The site considered here posed a problem of mixed chemistry. Spread over helix, strands and loops, it set aromatic and aliphatic side chains among polar and charged ones, so a binder had to cover nonpolar surface without stranding groups that would otherwise be solvated by water. The target was the protein component of ribonuclease P from a Bacteroidales bacterium, and the binder was a nanobody of 116 residues. Nothing was measured: the structures were predictions, and every judgment of binding was inferred from them.

The target sequence was: MTTGFTGMTITRETFKKAERLSSRKTITKLFESGNTLFTRYFKVIWAESETDSPFPARIAFAVPKKRIRHAVIRNLLKRRIREAYRKNKYPFYKFLVSENIQIALMVIFRKDTIEEYSTLEKAVREMLGRISSEIREKRY

The starting nanobody was: QVQLVESGGGLVQPGGRLRLSCAASGFTRPPNFMQWYRQSPGTERELVAAIKLGIGNTDYGDSVKGRFTISRDNAKTTVYLEMNSLKPEDTATYYCSADVYVDEYWGRGTQVTVSS

Predicted structure:
């Protein structure tokens, strides 16, 4: 079964355009006043951001040029991180739906080395767990 | 031209304290946040502390929580790192970093050595 619940769409392994954070206004506000956390691999900025989207989260990924100088490598890392998110976002979406919250999320790679997919996948899972914990703490 | 200038490093005894400063200049848009990182030879740079310049929210690396405090001046052009209860393990080059959205700027670093 591939249907969502509670009026929000949860899909197992898709990554739709409506899940992408692209609004310049929202991104600017996120950097101005969003909540920040750091993991070993990511700088994360997040905030509550209600939309008419069926998805509980909108996300953008960045690999800074000063961290990774070669564009082909930045694109490779960005693709791996996005893929890891796509495959691992379902429990995170269920949490957001259960909390009746929509968020905007910016994920910035913070290492200067090429990382294997398996390493990035574990890092993404940890990151999503840490964001979930922070949301719970700020609401209670 | 963008400049980040660290100062206040030096040699200090274990249990001692230091205050690092990072002066930011030359930015056409103000940074969103500033950070302190540190690096010992043979290791990766590790986050020490971060502050979001607009609203003042802070975050700290696990190894320095409760001992170090990041702050900023009223003009938001200088950030500080108050380092208390210093340990030999805090010996490192300390770097200031500033972000304008995803663009990162780095200082040259200042050496902190904690030794008897």
């Amino acid at each position: 079964m591939t249907t969502g619940f509670t009026g929000m769409t949860i899909t197992r392994e898709t990554f739709k355009k409506a899940e992408r954070l692209s609004s310049r206004k929202t991104i600017t506000k996120l950097f101005e006043s969003g909540n920040t956390l750091f993991t070993r691999y990511f700088k994360v900025i997040w905030a509550e951001s209600e939309t008419d989207s069926p998805f509980p989260a909108r996300i953008a990924f960045a690999v800074p040029k000063k961290r990774i100088r070669h564009a082909v490598i930045r694109n490779l890392l960005k693709r791996r991180i996005r893929e890891a998110y796509r495959k691992n976002k379902y429990p995170f979406y269920k949490f957001l739906v259960s909390e009746n919250i929509q968020i905007a999320l910016m994920v910035i790679f913070r290492k200067d080395t090429i990382e294997e997919y398996s390493t990035l996948e574990k890092a993404v899972r940890e990151m999503l767990g840490r964001i979930s914990s922070e949301i719970r703490e700020k609401r209670y | 031209q963008v400049q980040l200038v660290e100062s206040g490093g030096g040699l200090v005894q274990p249990g001692g304290r230091l205050r690092l400063s990072c002066a930011a200049s030359g930015f056409t848009r103000p940074p969103n946040f500033m950070q302190w990182y540190r690096q010992s030879p043979g290791t990766e740079r590790e986050l020490v502390a971060a502050i979001k310049l607009g609203i003042g929210n802070t975050d700290y690396g696990d190894s320095v929580k409760g001992r170090f405090t990041i702050s900023r001046d009223n003009a938001k052009t200088t950030v500080y790192l108050e380092m208390n209860s210093l340990k030999p393990e805090d010996t490192a080059t300390y770097y200031c970093s500033a972000d304008v959205y995803v663009d990162e700027y780095w200082g040259r670093g200042t050496q902190v050595t904690v030794s008897s």

Residues were numbered sequentially along each chain, without an antibody numbering scheme. Each mutant was compared with its parent, the best design up to that point. The first parent was the starting nanobody, which could not be placed on the target with confidence.

The first mutant, Q to W at position 35 in CDR1, was predicted to come out behind the parent. A large aromatic ring replaced a polar amide, but neither design had a reliable pose, so no contact could account for the difference.

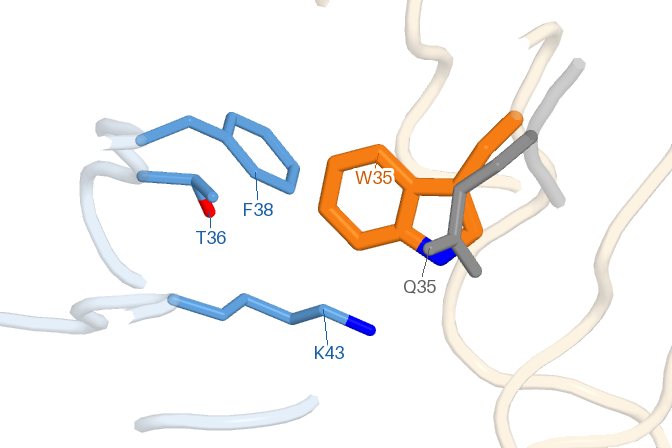
Q to W at position 35 is shown near target T36, F38 and K43, with the old side chain gray, the new one orange and target residues blue. Throughout, dashed lines are the polar contacts of just the one model drawn; the description keeps to bonds found in a majority of the models.

Changing Y to L at position 105 in CDR3 probably made a worse binder, according to the prediction. The edit exchanged a phenol for a smaller aliphatic group. The placement remained uncertain and offered no explanation.

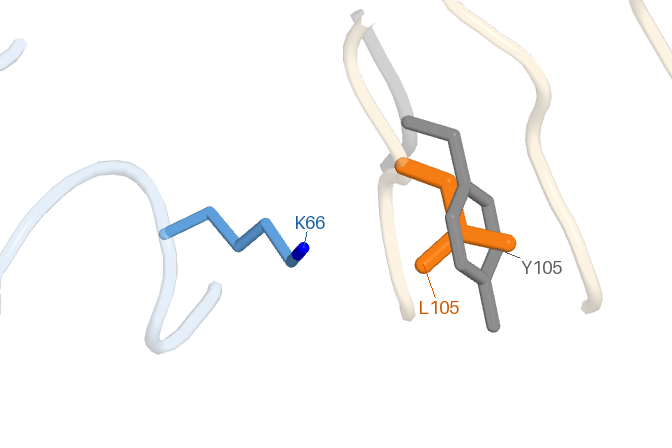
Y to L at position 105 is shown with target K66.

The mutant with E to L at position 104, also in CDR3, was expected to bind less tightly than the parent. Losing a negative charge might have been unhelpful against so basic a target, but without a dependable pose this was conjecture. The starting design remained the parent.

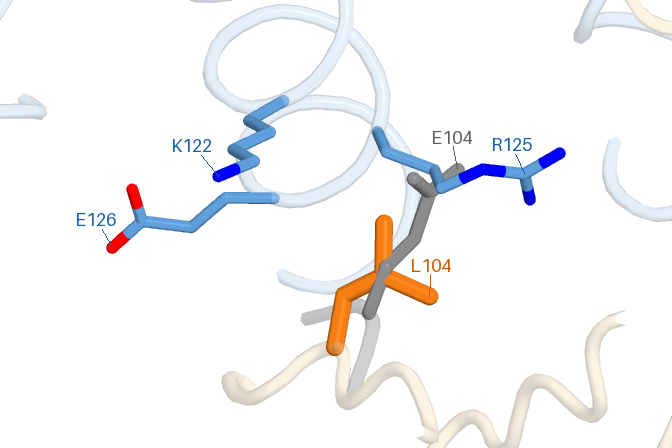
E to L at position 104 is shown with target K122, R125 and E126, the old binder laid onto the new pose.

The computed effect of N to F at position 32 in CDR1, together with K to Q at position 52 in CDR2, was strongly favorable. A well-defined complex now appeared. Binder F32 lay against T28, F31 and E32 of the target helix, while binder Q52 hydrogen bonded to the backbone of target F31 and G34 and touched S33. A phenyl ring plausibly suited the helix face, and a neutral amide the exposed backbone at its end, although the credit could not be divided between them. This double mutant became the parent.

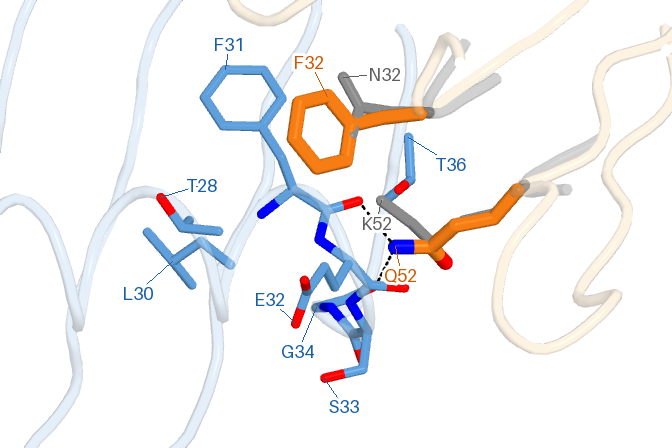
N to F at position 32 and K to Q at position 52 are shown with target T28, L30 to G34, and T36.

I read N to R at position 57 in CDR2 as making no real difference to predicted binding. The asparagine had made no persistent contact, whereas the arginine hydrogen bonded to the backbone of target S33 and G34 and rested against N35. These bonds may only have repaid the cost of desolvating and ordering a flexible side chain. The edit was not kept.

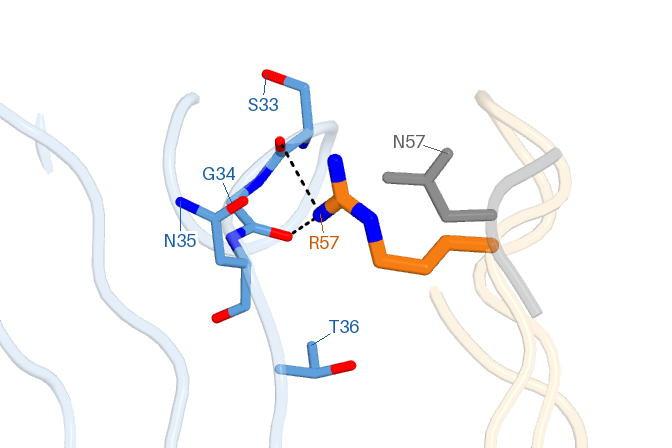
N to R at position 57 is shown with target S33, G34, N35 and T36.

With Y to V at position 101 in CDR3, the mutant was predicted to fall far behind the parent. The tyrosine had covered target I27, T28 and F31 and hydrogen bonded to T28. Valine offered neither its reach nor its hydroxyl, and the complex was no longer well defined.

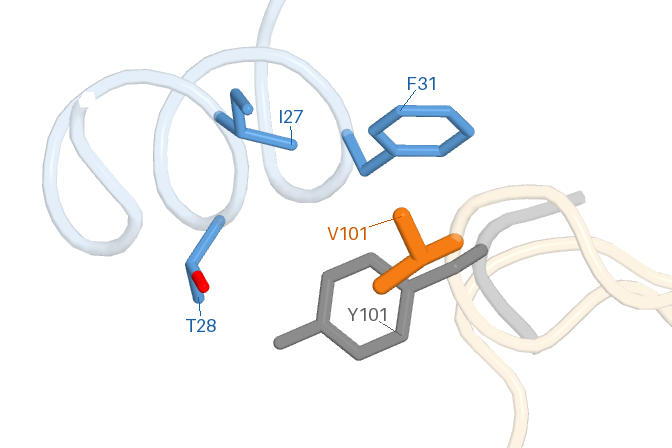
Y to V at position 101 is shown with target I27, T28 and F31.

F to Y at position 32 gave what was modelled as a much worse binder. The phenylalanine had rested on target T28, F31 and E32, and with tyrosine no reliable pose remained. Since the two differ only by a hydroxyl, the site may have lacked room for that group or a partner to satisfy it.

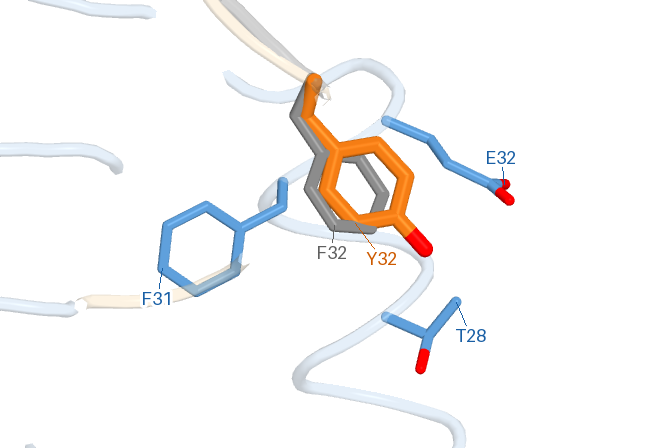
F to Y at position 32 is shown with target T28, F31 and E32.

The mutant carrying Y to L at position 101 was expected to bind far less tightly than the parent. Leucine still met target F31, but the contacts with I27 and T28 were lost, including the hydrogen bond, and binder Q52 no longer touched target S33. Nonpolar character alone was evidently insufficient.

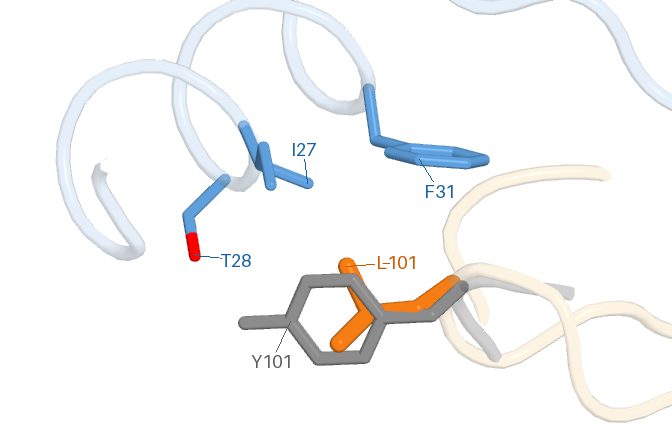
Y to L at position 101 is shown with target I27, T28 and F31.

The predicted effect of Q to H at position 52, combined with E to Y at position 104, was severely detrimental. In the parent, Q52 had bonded to the target backbone, and E104 had lain along target P64, K66 and R67, forming a salt bridge with R67. The mutant could not be placed reliably. Either the loss of the flexible amide or the loss of the charge could have been responsible.

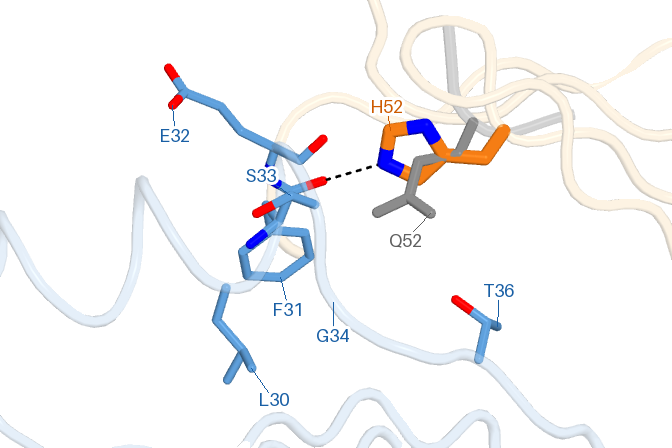
Q to H at position 52 is shown with target L30 to G34 and T36.

I took I to V at position 55 in CDR2 to be a gain in predicted binding. Both side chains touched target S33, so the contacts did not explain the improvement, though the smaller valine may have fitted more easily beside this polar loop. The mutant became the new parent.

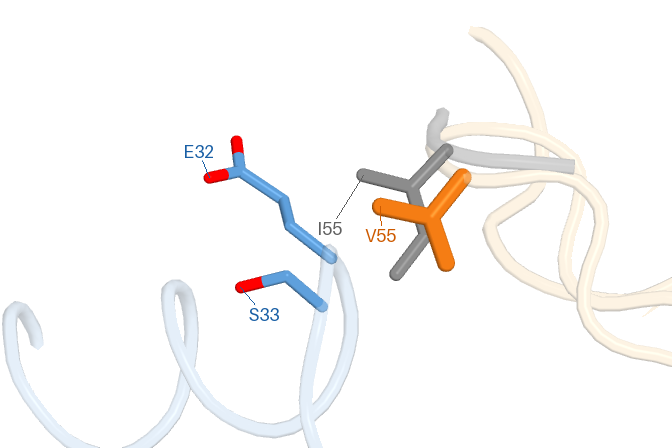
I to V at position 55 is shown with target E32 and S33.

When N to R at position 57 was tested on this parent, it was predicted to come out about level. The asparagine had only grazed target G34, and the arginine again bonded to the backbone of S33 and G34. Once more the added hydrogen bonds brought no clear advantage, and the asparagine stayed.

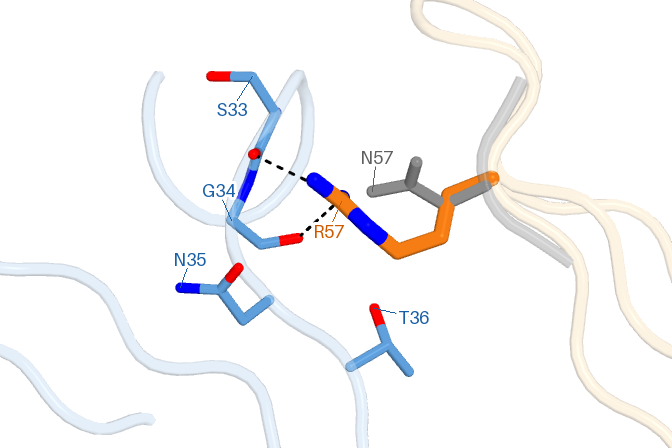
N to R at position 57 is shown on the V55 parent with target S33 to T36.

Q to S at position 52 probably yielded a worse binder, as computed. Serine kept the hydrogen bond to the backbone of target G34, but lost the one to F31 and the contacts with E32 and S33. Elsewhere, binder Q35 gained contact with target F38, and binder N57 reached target N35 and the backbone of T36. Meanwhile binder F32, Y101 and V102 lost touch with target T28, I27 and A62, respectively. The shorter side chain seemed to let the nanobody shift toward the strand at the expense of the helix.

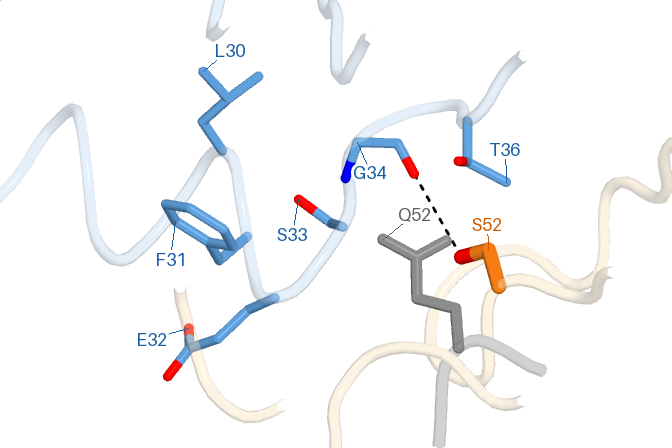
Q to S at position 52 is shown with target L30 to G34 and T36.

With F to I at position 32, the mutant was expected to bind much less tightly than the parent. The ring's contacts with target T28, F31 and E32 gave way to an uncertain placement. Isoleucine is comparably hydrophobic, which suggested that the flat aromatic shape mattered.

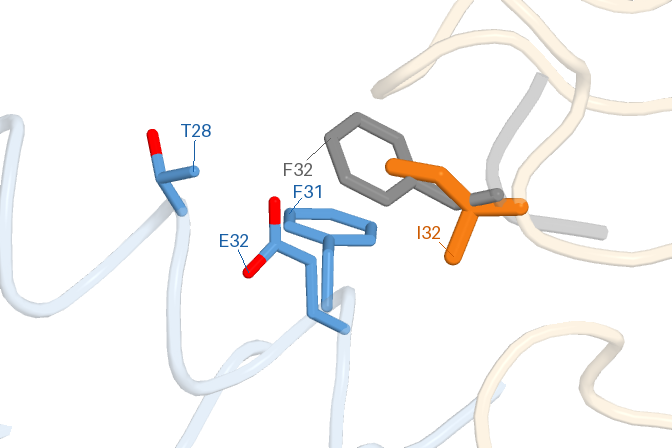
F to I at position 32 is shown with target T28, F31 and E32.

The modelled effect of P to I at position 31 in CDR1 was favorable. Neither residue made lasting contact with the target, so any benefit was presumably indirect. Removing proline's backbone constraint may have helped the loop present the neighboring binder F32 and F33. This mutant was carried forward as the parent.

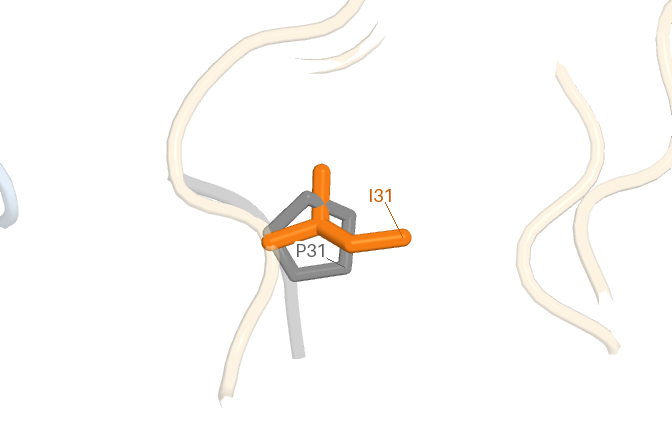
P to I at position 31 is shown, with no target residue close enough to be drawn.

I regarded Q to I at position 52, paired with Y to W at position 101, as a large loss for predicted binding. No dependable pose survived. Isoleucine could not reproduce the glutamine's hydrogen bonds to the target backbone, and tryptophan was bulkier than tyrosine and lacked its hydroxyl for target T28. The separate cost of each edit remained unknown.

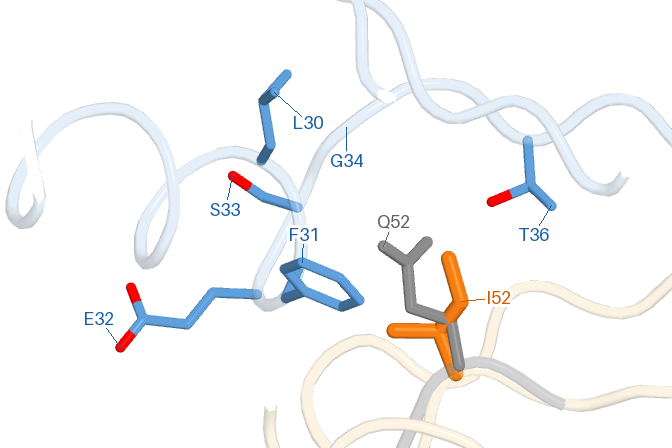
Q to I at position 52 is shown with target L30 to G34 and T36, the mutant laid onto the earlier design's pose.

Tested alone, Y to S at position 101 was predicted to come out far behind the parent. Serine merely brushed target F31 and reached neither I27 nor T28. A hydroxyl was apparently of little use without the ring that carried it to the helix.

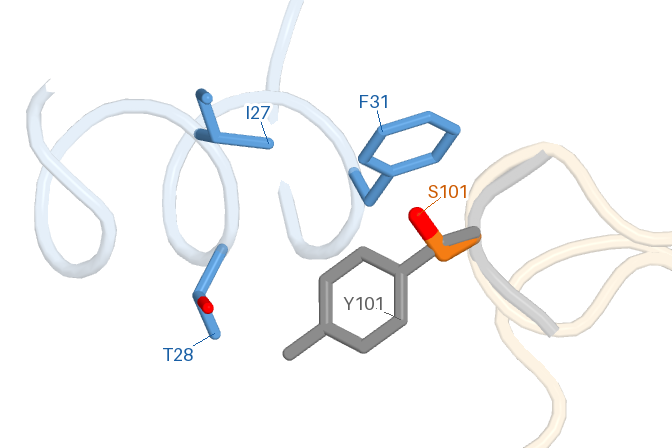
Y to S at position 101 is shown with target I27, T28 and F31.

F to V at position 32, with D to W at position 59 in CDR2, was modelled as a probably worse binder. Valine kept contact with target F31 but not E32, and binder Y101 lost its contact with target I27 and its hydrogen bond to T28. Where the aspartate had touched target F38, the tryptophan lay against both T36 and F38 and bonded to the backbone of T36. These gains on the strand may have partly offset the losses on the helix, but neither edit was tested alone.

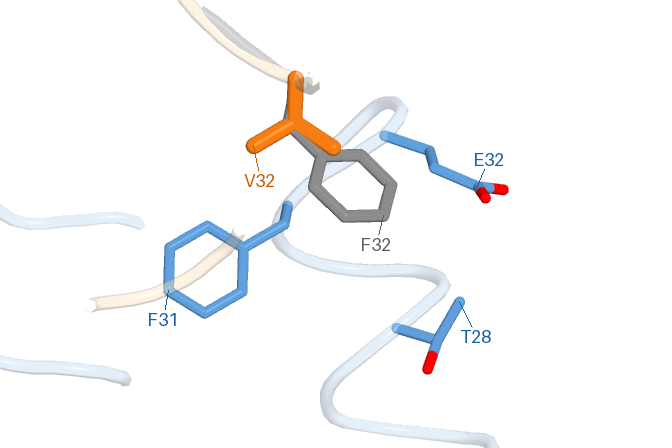
F to V at position 32 is shown with target T28, F31 and E32.

The mutant with Q to R at position 52 was expected to bind far less tightly than the parent. Arginine retained the bonds to the backbone of target F31 and G34 and the contact with S33. It also bonded to T36 and the backbone of L30, and lay against E32 and G34. The richer contacts did not explain the result, although burying a positive charge against a basic protein may have cost more than they returned.

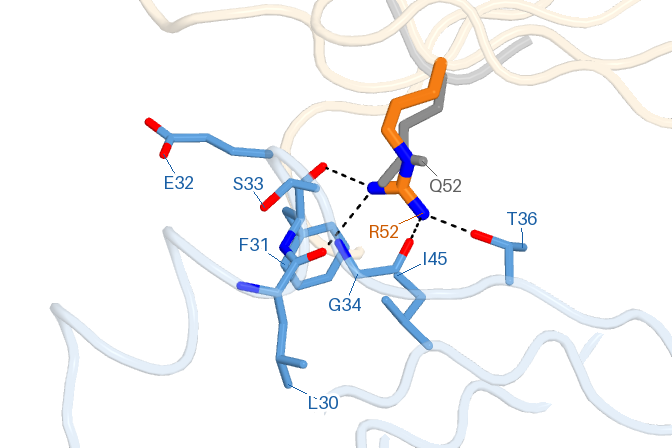
Q to R at position 52 is shown with target L30 to G34, T36 and I45.

The best design overall therefore carried P to I at position 31, N to F at position 32, K to Q at position 52 and I to V at position 55. It had a confidently modelled interface and was predicted to bind far better than the starting nanobody.

Its sequence was: QVQLVESGGGLVQPGGRLRLSCAASGFTRPIFFMQWYRQSPGTERELVAAIQLGVGNTDYGDSVKGRFTISRDNAKTTVYLEMNSLKPEDTATYYCSADVYVDEYWGRGTQVTVSS

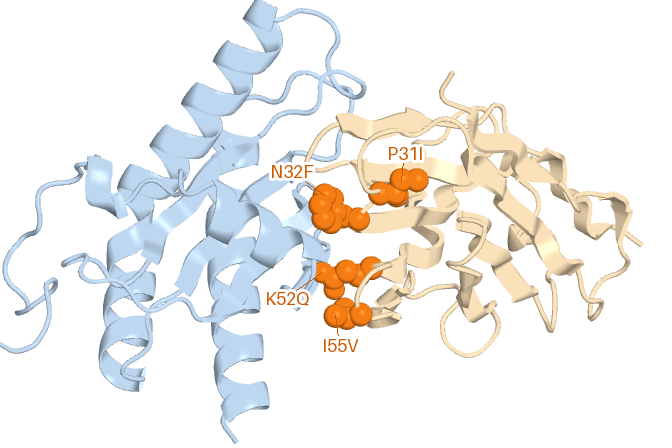
The final complex is shown with the target pale blue, the binder pale orange and the side chains that differ from the start as orange spheres.

The predictions favored a binder that gathered around target F31 and the end of its helix, with phenylalanine at binder position 32, tyrosine at 101 to supply both a ring and a hydrogen bond to target T28, and a long neutral amide at 52 to meet the exposed backbone. Every replacement tried for these residues, alone or in a pair, fared worse. Valine was preferred to isoleucine at binder position 55, and isoleucine to proline at 31.

The remaining interface was supported mainly by the modelled structure. Binder F33 covered target F31, T36, K43 and I45, binder L47, A50 and D59 met target F38, and binder V102 touched target A62 and I108. Acidic side chains answered the target's positive charges, with binder E44, D99 and E104 pairing with target K111, K43 and R67, respectively. Binder Y37 also hydrogen bonded to target R67, and binder W106 lay against target K66.

The predictions argued against aliphatic side chains or an added hydroxyl at binder position 32, small or aliphatic residues at 101, and serine or arginine at 52. They also gave no reason to pursue hydrogen bonds for their own sake, since those added by arginine brought no clear benefit at position 57 and accompanied a large predicted loss at position 52.